Designing a Minibinder for a PTS Subunit IIA

The target is subunit IIA of a PTS lactose/cellobiose transporter from Bacillota, part of a bacterial sugar uptake system. The site is a helical surface where hydrophobic side chains alternate with polar and charged ones.

Target sequence: MEIQVEEAVVKLILHGGNTRKEAYKAIDYAEKYQFDEADKHLQIAQDQFQEGHIWQTKLVSIRDSETVAHPSFLLIHGQDHLMTAQAELQLAKRIIEQYKHQQRLEERLTKLENQA

Starting minibinder, 67 residues: SERIREARRELQDAIRALREAIRELEEAGDGGGEASEDAIAAIIWRIIQLIYQIKYLVQLIIDELRQ

Predicted structure:
């Protein structure tokens, strides 16, 4: 039981960090209109979040057990880390869609200018 | 037209502000959690507002060009 909690905290931090890193990498590619690469890294970020969520679910099933006073700070920190990464992942999706709209606008402006 | 030129300038400013806000958010998380939750929330709120502003400006330019 103690090994499972410690392992889960490590996994939350690992997958949360990977989710976050890949989400910002996806945004970097979208800023350059390299959307195939952006979508690839966004999928990696989503997969990493899903792995972290599996460990979060395991922690919820253990929650009926006695809360350990000292590890509780690390556990809370790990859960907050994953939740923050989730928010950043959802924001990244919206940002990437915005850059896709920007590219489409630029293409339309060029077409209209050429038709004049 | 002057309206399209003005809207394009505002759009470029908003996109630049969005890039800066995203970098701010990334740096706030990388600093080992030194940024307060309130500071992070403010950055996220600003990013959301910039996304809506950009969407509005894009639609405005498209509508103006259709005339």
């Amino acid at each position: 039981m103690e090994i499972q909690v410690e392992e889960a905290v490590v996994k939350l931090i690992l997958h949360g960090g990977n989710t976050r890193k890949e989400a910002y990498k996806a945004i970097d590619y979208a800023e350059k209109y390299q959307f195939d690469e952006a979508d690839k890294h966004l999928q990696i970020a989503q997969d990493q979040f899903q792995e972290g969520h599996i460990w979060q679910t395991k922690l919820v099933s253990i929650r009926d057990s006695e809360t350990v006073a000292h590890p509780s700070f690390l556990l809370i920190h790990g859960q907050d880390h994953l939740m923050t990464a989730q928010a950043e992942l959802q924001l990244a999706k919206r940002i990437i869609e915005q850059y896709k709209h920007q590219q489409r606008l630029e293409e339309r402006l060029t077409k209209l200018e050429n038709q004049a | 037209s002057e309206r399209i030129r003005e809207a394009r300038r505002e759009l470029q400013d908003a996109i630049r502000a969005l890039r800066e806000a995203i970098r701010e958010l990334e740096e706030a998380g990388d600093g080992g959690g030194e940024a307060s939750e309130d500071a992070i929330a403010a950055i996220i709120w600003r990013i959301i507002q910039l996304i809506y502003q950009i969407k509005y400006l894009v639609q405005l330019i498209i509508d103006e060009l259709r005339q």

All structures and binding changes here come from computer prediction, not from experiment.

On the binder's helix 1, R8 meets target L109 and E113, I15 lies against target Q102, I22 rests on target Y24, I27 and I95, and E26 and D30 engage target R20. Helix 2 runs along the target from L91 to L112. Each round mutates the incumbent, the best binder so far, and is judged against it.

1. V58L leaves computed binding about the same. On helix 2, the valine touches target L105, and the longer leucine also reaches target H101. The added contact brings no evident benefit, so V58 stays.

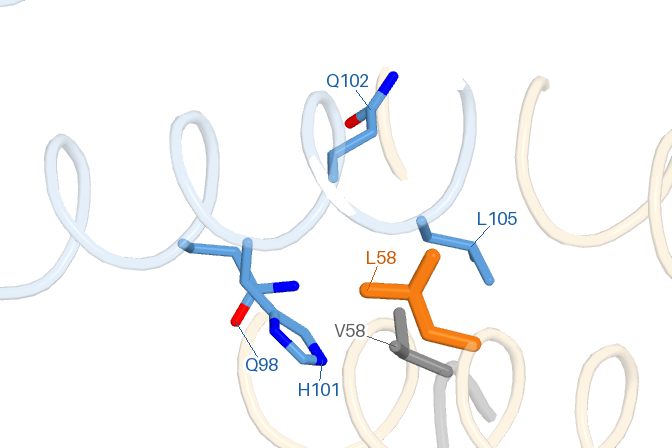
V58L near target Q98, H101, Q102 and L105, with the old side chain gray, the new one orange and target residues blue. Throughout, dashed lines are the polar contacts of just the one model drawn; a bond that most other predictions lack is treated as absent in the text.

2. E26D and L65D together are expected to reduce affinity. E26 on helix 1 makes a backbone hydrogen bond with target R20 and leans on target Y24, while L65 on helix 2 covers target L109 and L112. The variant cannot be placed reliably. A carboxylate beside two leucines is a plausible cause, but neither mutation is tested alone, and both are dropped.

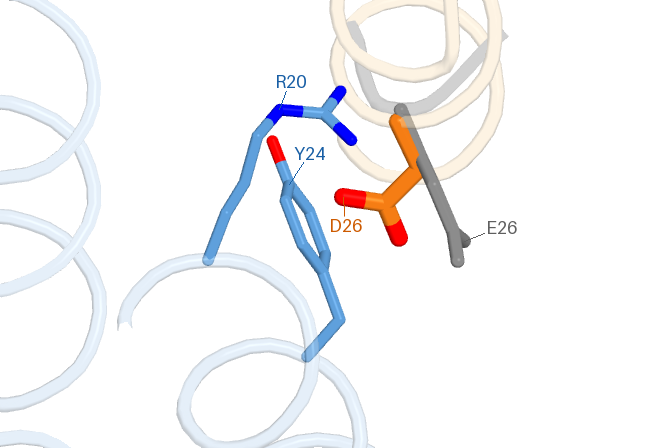
E26D laid onto the earlier design's pose, beside target R20 and Y24.

3. With L18H and R19L, computed binding goes down sharply. Both original helix 1 residues graze target Y99, and R19 also brushes target E31. Such light contacts do not explain the loss, and the variant's position on the target is uncertain. The incumbent stands.

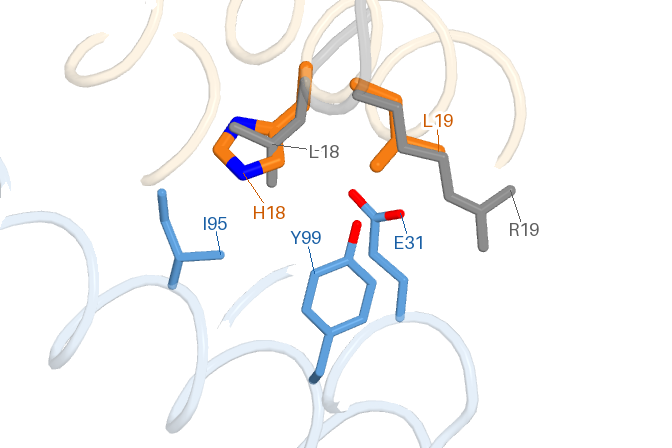
L18H and R19L overlaid on the earlier pose, with target E31, I95 and Y99.

4. I61Y is expected to hurt. The isoleucine on helix 2 sits against target L105, and with tyrosine no dependable binding arrangement emerges. The larger ring and its hydroxyl may fit poorly between the helices. I61 is retained.

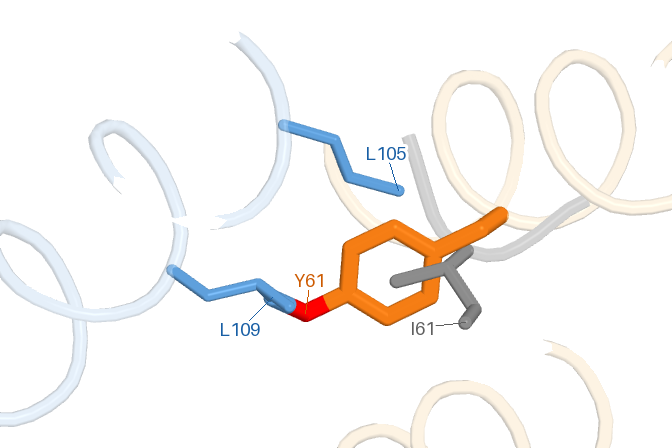
I61Y with target L105 and L109.

5. The pair R19I and I22F scores far below the incumbent and is discarded. R19 has only glancing contacts, but I22 nestles among target Y24, I27 and I95. Phenylalanine might crowd that patch, although the variant's geometry is too uncertain to tell. This pair and that of round 3 both remove R19, so its loss is another possible cause.

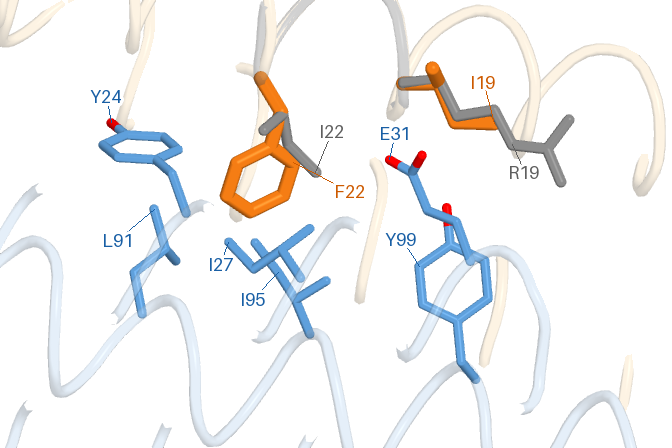
I22F and R19I overlaid on the earlier pose, with target Y24, I27, E31, L91, I95 and Y99.

6. I15Q is expected to enhance affinity. The helix 1 isoleucine simply lies against target Q102, whereas glutamine keeps that contact and adds a hydrogen bond to it. An amide probably suits this polar neighbor better than a hydrocarbon does. Elsewhere, binder K55 is no longer close to the like charge of target R94. Q15 is carried forward.

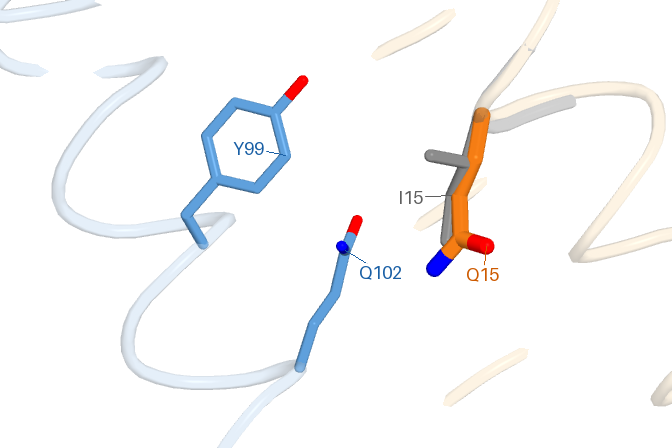
I15Q beside target Y99 and Q102.

7. For I48T, the predicted effect is neutral. This helix 2 isoleucine has no consistent contact with the target, and threonine only skims target R94. Little seems to be at stake in the exchange, and I48 stays.

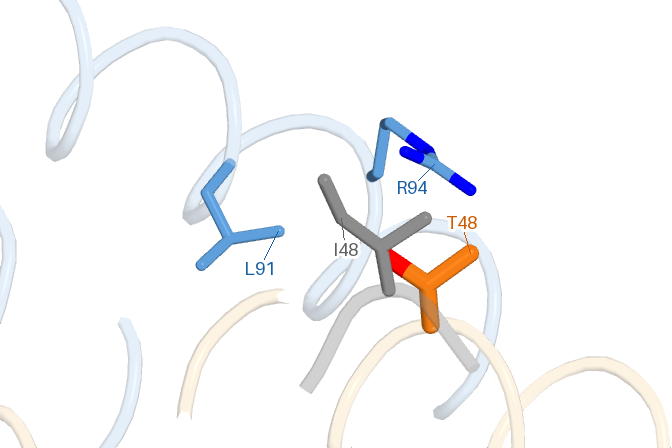
I48T near target L91 and R94.

8. With E26R and R66N, computed binding goes up. R26 preserves the backbone hydrogen bond with target R20 and the contact with target Y24, and adds a salt bridge to target D28. At the end of helix 2, N66 replaces a positive charge near target R108 with a hydrogen bond to it. Binder I44 and I51 also settle onto target L91 and I95, respectively. Both mutations make electrostatic sense, but their shares cannot be separated. Both join the incumbent.

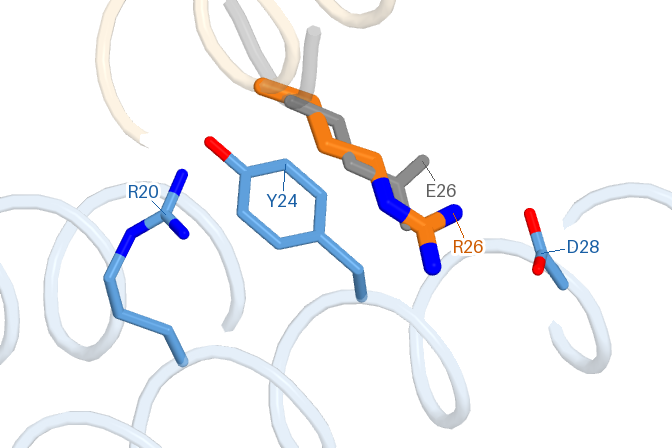
E26R with target R20, Y24 and D28.

9. The predicted effect of D30F is negative. The aspartate on helix 1 forms a salt bridge with target R20. Phenylalanine instead makes a backbone hydrogen bond there and lies across target T84, A87 and E88, while binder I51 loses its contact with target I95. The new packing apparently fails to repay these losses, so D30 remains.

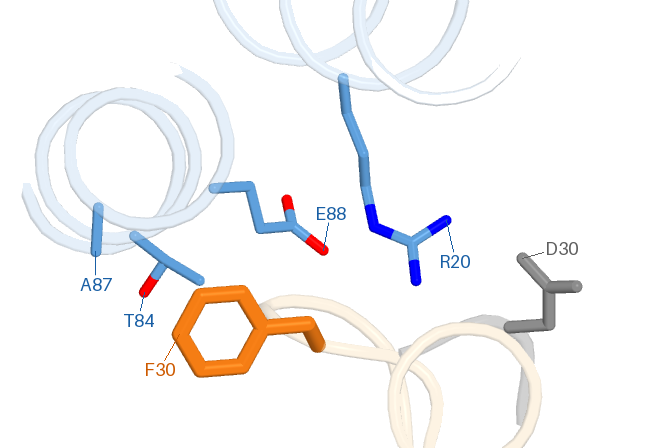
D30F with the old binder laid onto the new pose, showing target R20, T84, A87 and E88.

10. R26E combined with I47L scores below the incumbent. Returning to glutamate removes the salt bridge to target D28. On helix 2, I47 lightly touches target L91 and I95, and leucine reaches only the first. The result fits a useful role for the salt bridge, though I47L may contribute. Neither mutation is kept.

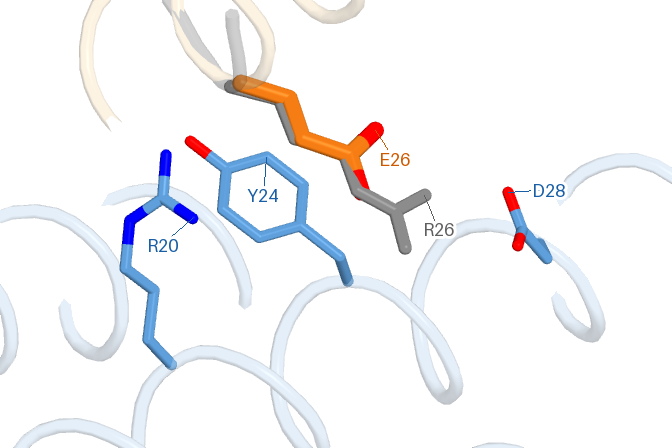
R26E beside target R20, Y24 and D28.

11. L25R is expected to reduce affinity. The helix 1 leucine makes faint contacts with target R20, Y24, E88 and L91. Arginine forms a salt bridge with target E88, but binder R26 loses its backbone hydrogen bond with target R20. The new charge pair may come at the cost of the local fit, and it is set aside.

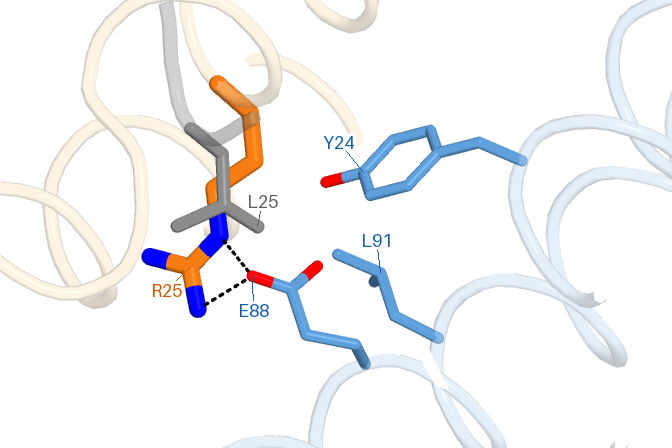
L25R among target Y24, E88 and L91.

12. With L25A, computed binding also goes down. Alanine still grazes target R20, Y24 and E88, but both it and binder I44 lose touch with target L91. Taken with round 11, this suggests that leucine fills the space better than either a tiny side chain or a long charged one. L25 stays.

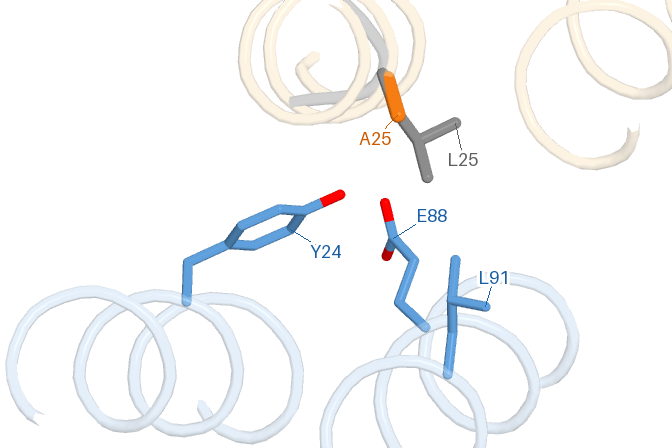
L25A among target Y24, E88 and L91.

13. Q15I is expected to hurt. Both side chains rest against target Q102, and Q15 shows no hydrogen bond in the current incumbent, so the contacts alone do not explain the difference. Still, the reversal agrees with round 6, and glutamine is retained.

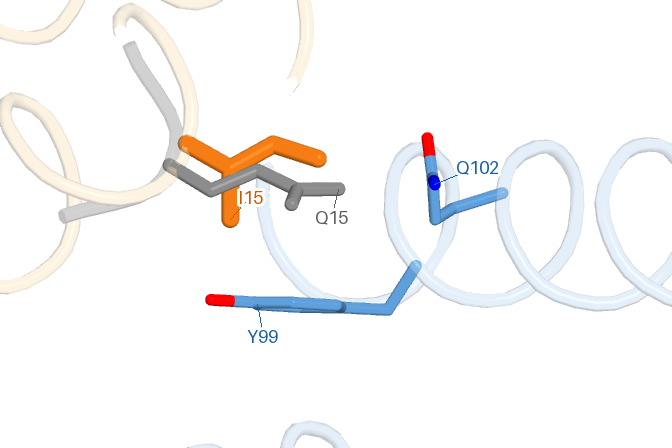
Q15I beside target Y99 and Q102.

14. For L18W, the predicted effect is strongly negative. Leucine scarcely reaches target Y99, whereas tryptophan presses on target I95, Q98 and Y99, and binder I51 comes off target I95. The bulky ring may disturb how the binder's helices sit together. Histidine here also accompanies a large drop in round 3, though with a second mutation. L18 remains.

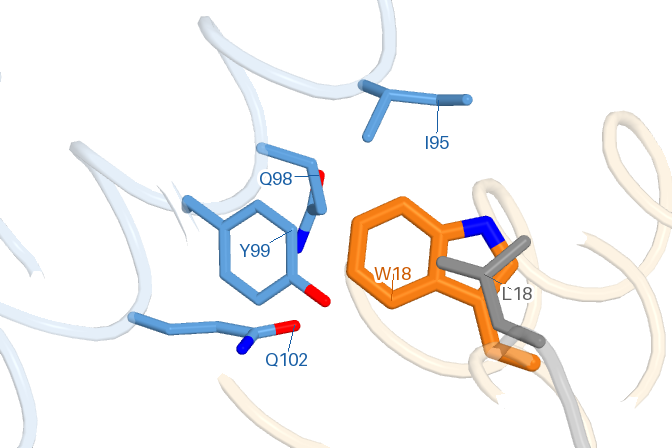
L18W with target I95, Q98, Y99 and Q102.

15. L65Q scores below the incumbent. Leucine contacts target R108, L109 and L112. Glutamine keeps only the two leucines, and binder I51 again loses target I95. This patch probably prefers a hydrophobic partner, a reading consistent with the aspartate in round 2. L65 is kept.

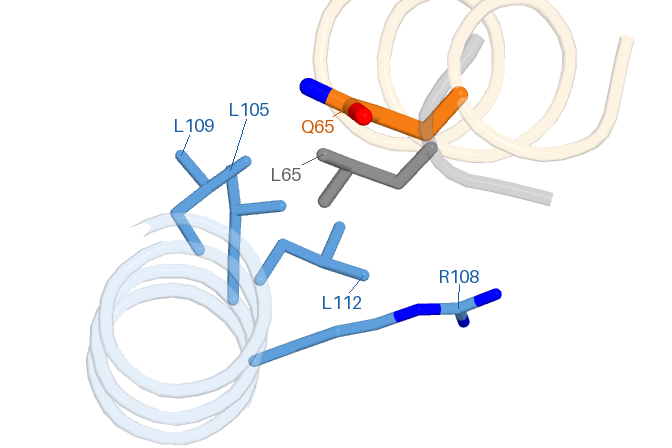
L65Q near target L105, R108, L109 and L112.

16. V58Q is expected to enhance affinity greatly. Where valine touches only target L105, glutamine lies along target H101 and L105 and hydrogen bonds to target Q98, including its backbone, and to target Q102. Nearby, binder Q15 gains a hydrogen bond to target Q98 while giving up its packing against target Q102, which binder L11 now touches. Binder I61 also reaches target L109. Leucine contacts the same histidine and leucine without benefit in round 1, so the hydrogen bonds are the likely advantage, although the incumbent has changed since then. Q58 is adopted.

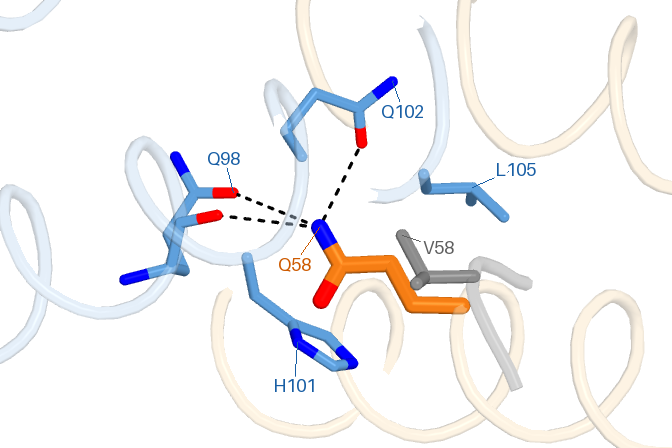
V58Q with target Q98, H101, Q102 and L105.

The best design overall carries I15Q, E26R, V58Q and R66N. Its computed binding is far above that of the start, and its interface is predicted with confidence.

Final sequence: SERIREARRELQDAQRALREAIRELREAGDGGGEASEDAIAAIIWRIIQLIYQIKYLQQLIIDELNQ

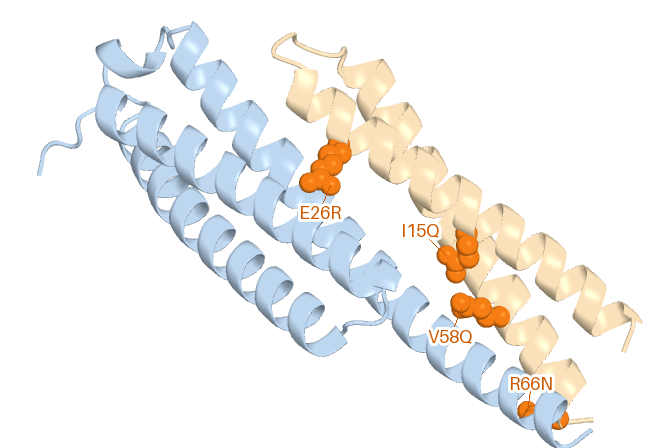
The whole final complex, with the target pale blue, the binder pale orange and the side chains that differ from the start as orange spheres.

For this target, the predictions favor a polar center with hydrophobic packing on either side. The clearest preference is for glutamines at binder positions 15 and 58, both of which hydrogen bond to target Q98 and Q102 in the final model. On one side, aliphatic binder residues I22, I44, I47 and I48 cover the patch formed by target Y24, I27, L91 and I95. On the other, binder I61, I62 and L65 cover the strip of target L105, L109 and L112.

At the edges, the favored design complements the target's charges: binder R8 with target E113, binder R26 with target D28, and binder D30 with target R20. A neutral N66 on the binder faces target R108, though its benefit is seen only together with R26.

The predictions disfavor aromatic replacements at binder positions 18, 30 and 61, a polar residue at 65, and arginine or alanine at 25. They also suggest caution with binder R19 and I22, which are changed only in paired mutations. The leucines at binder positions 18 and 25 are worth keeping despite their modest contacts, since a mutation that adds an interaction can still lower computed binding.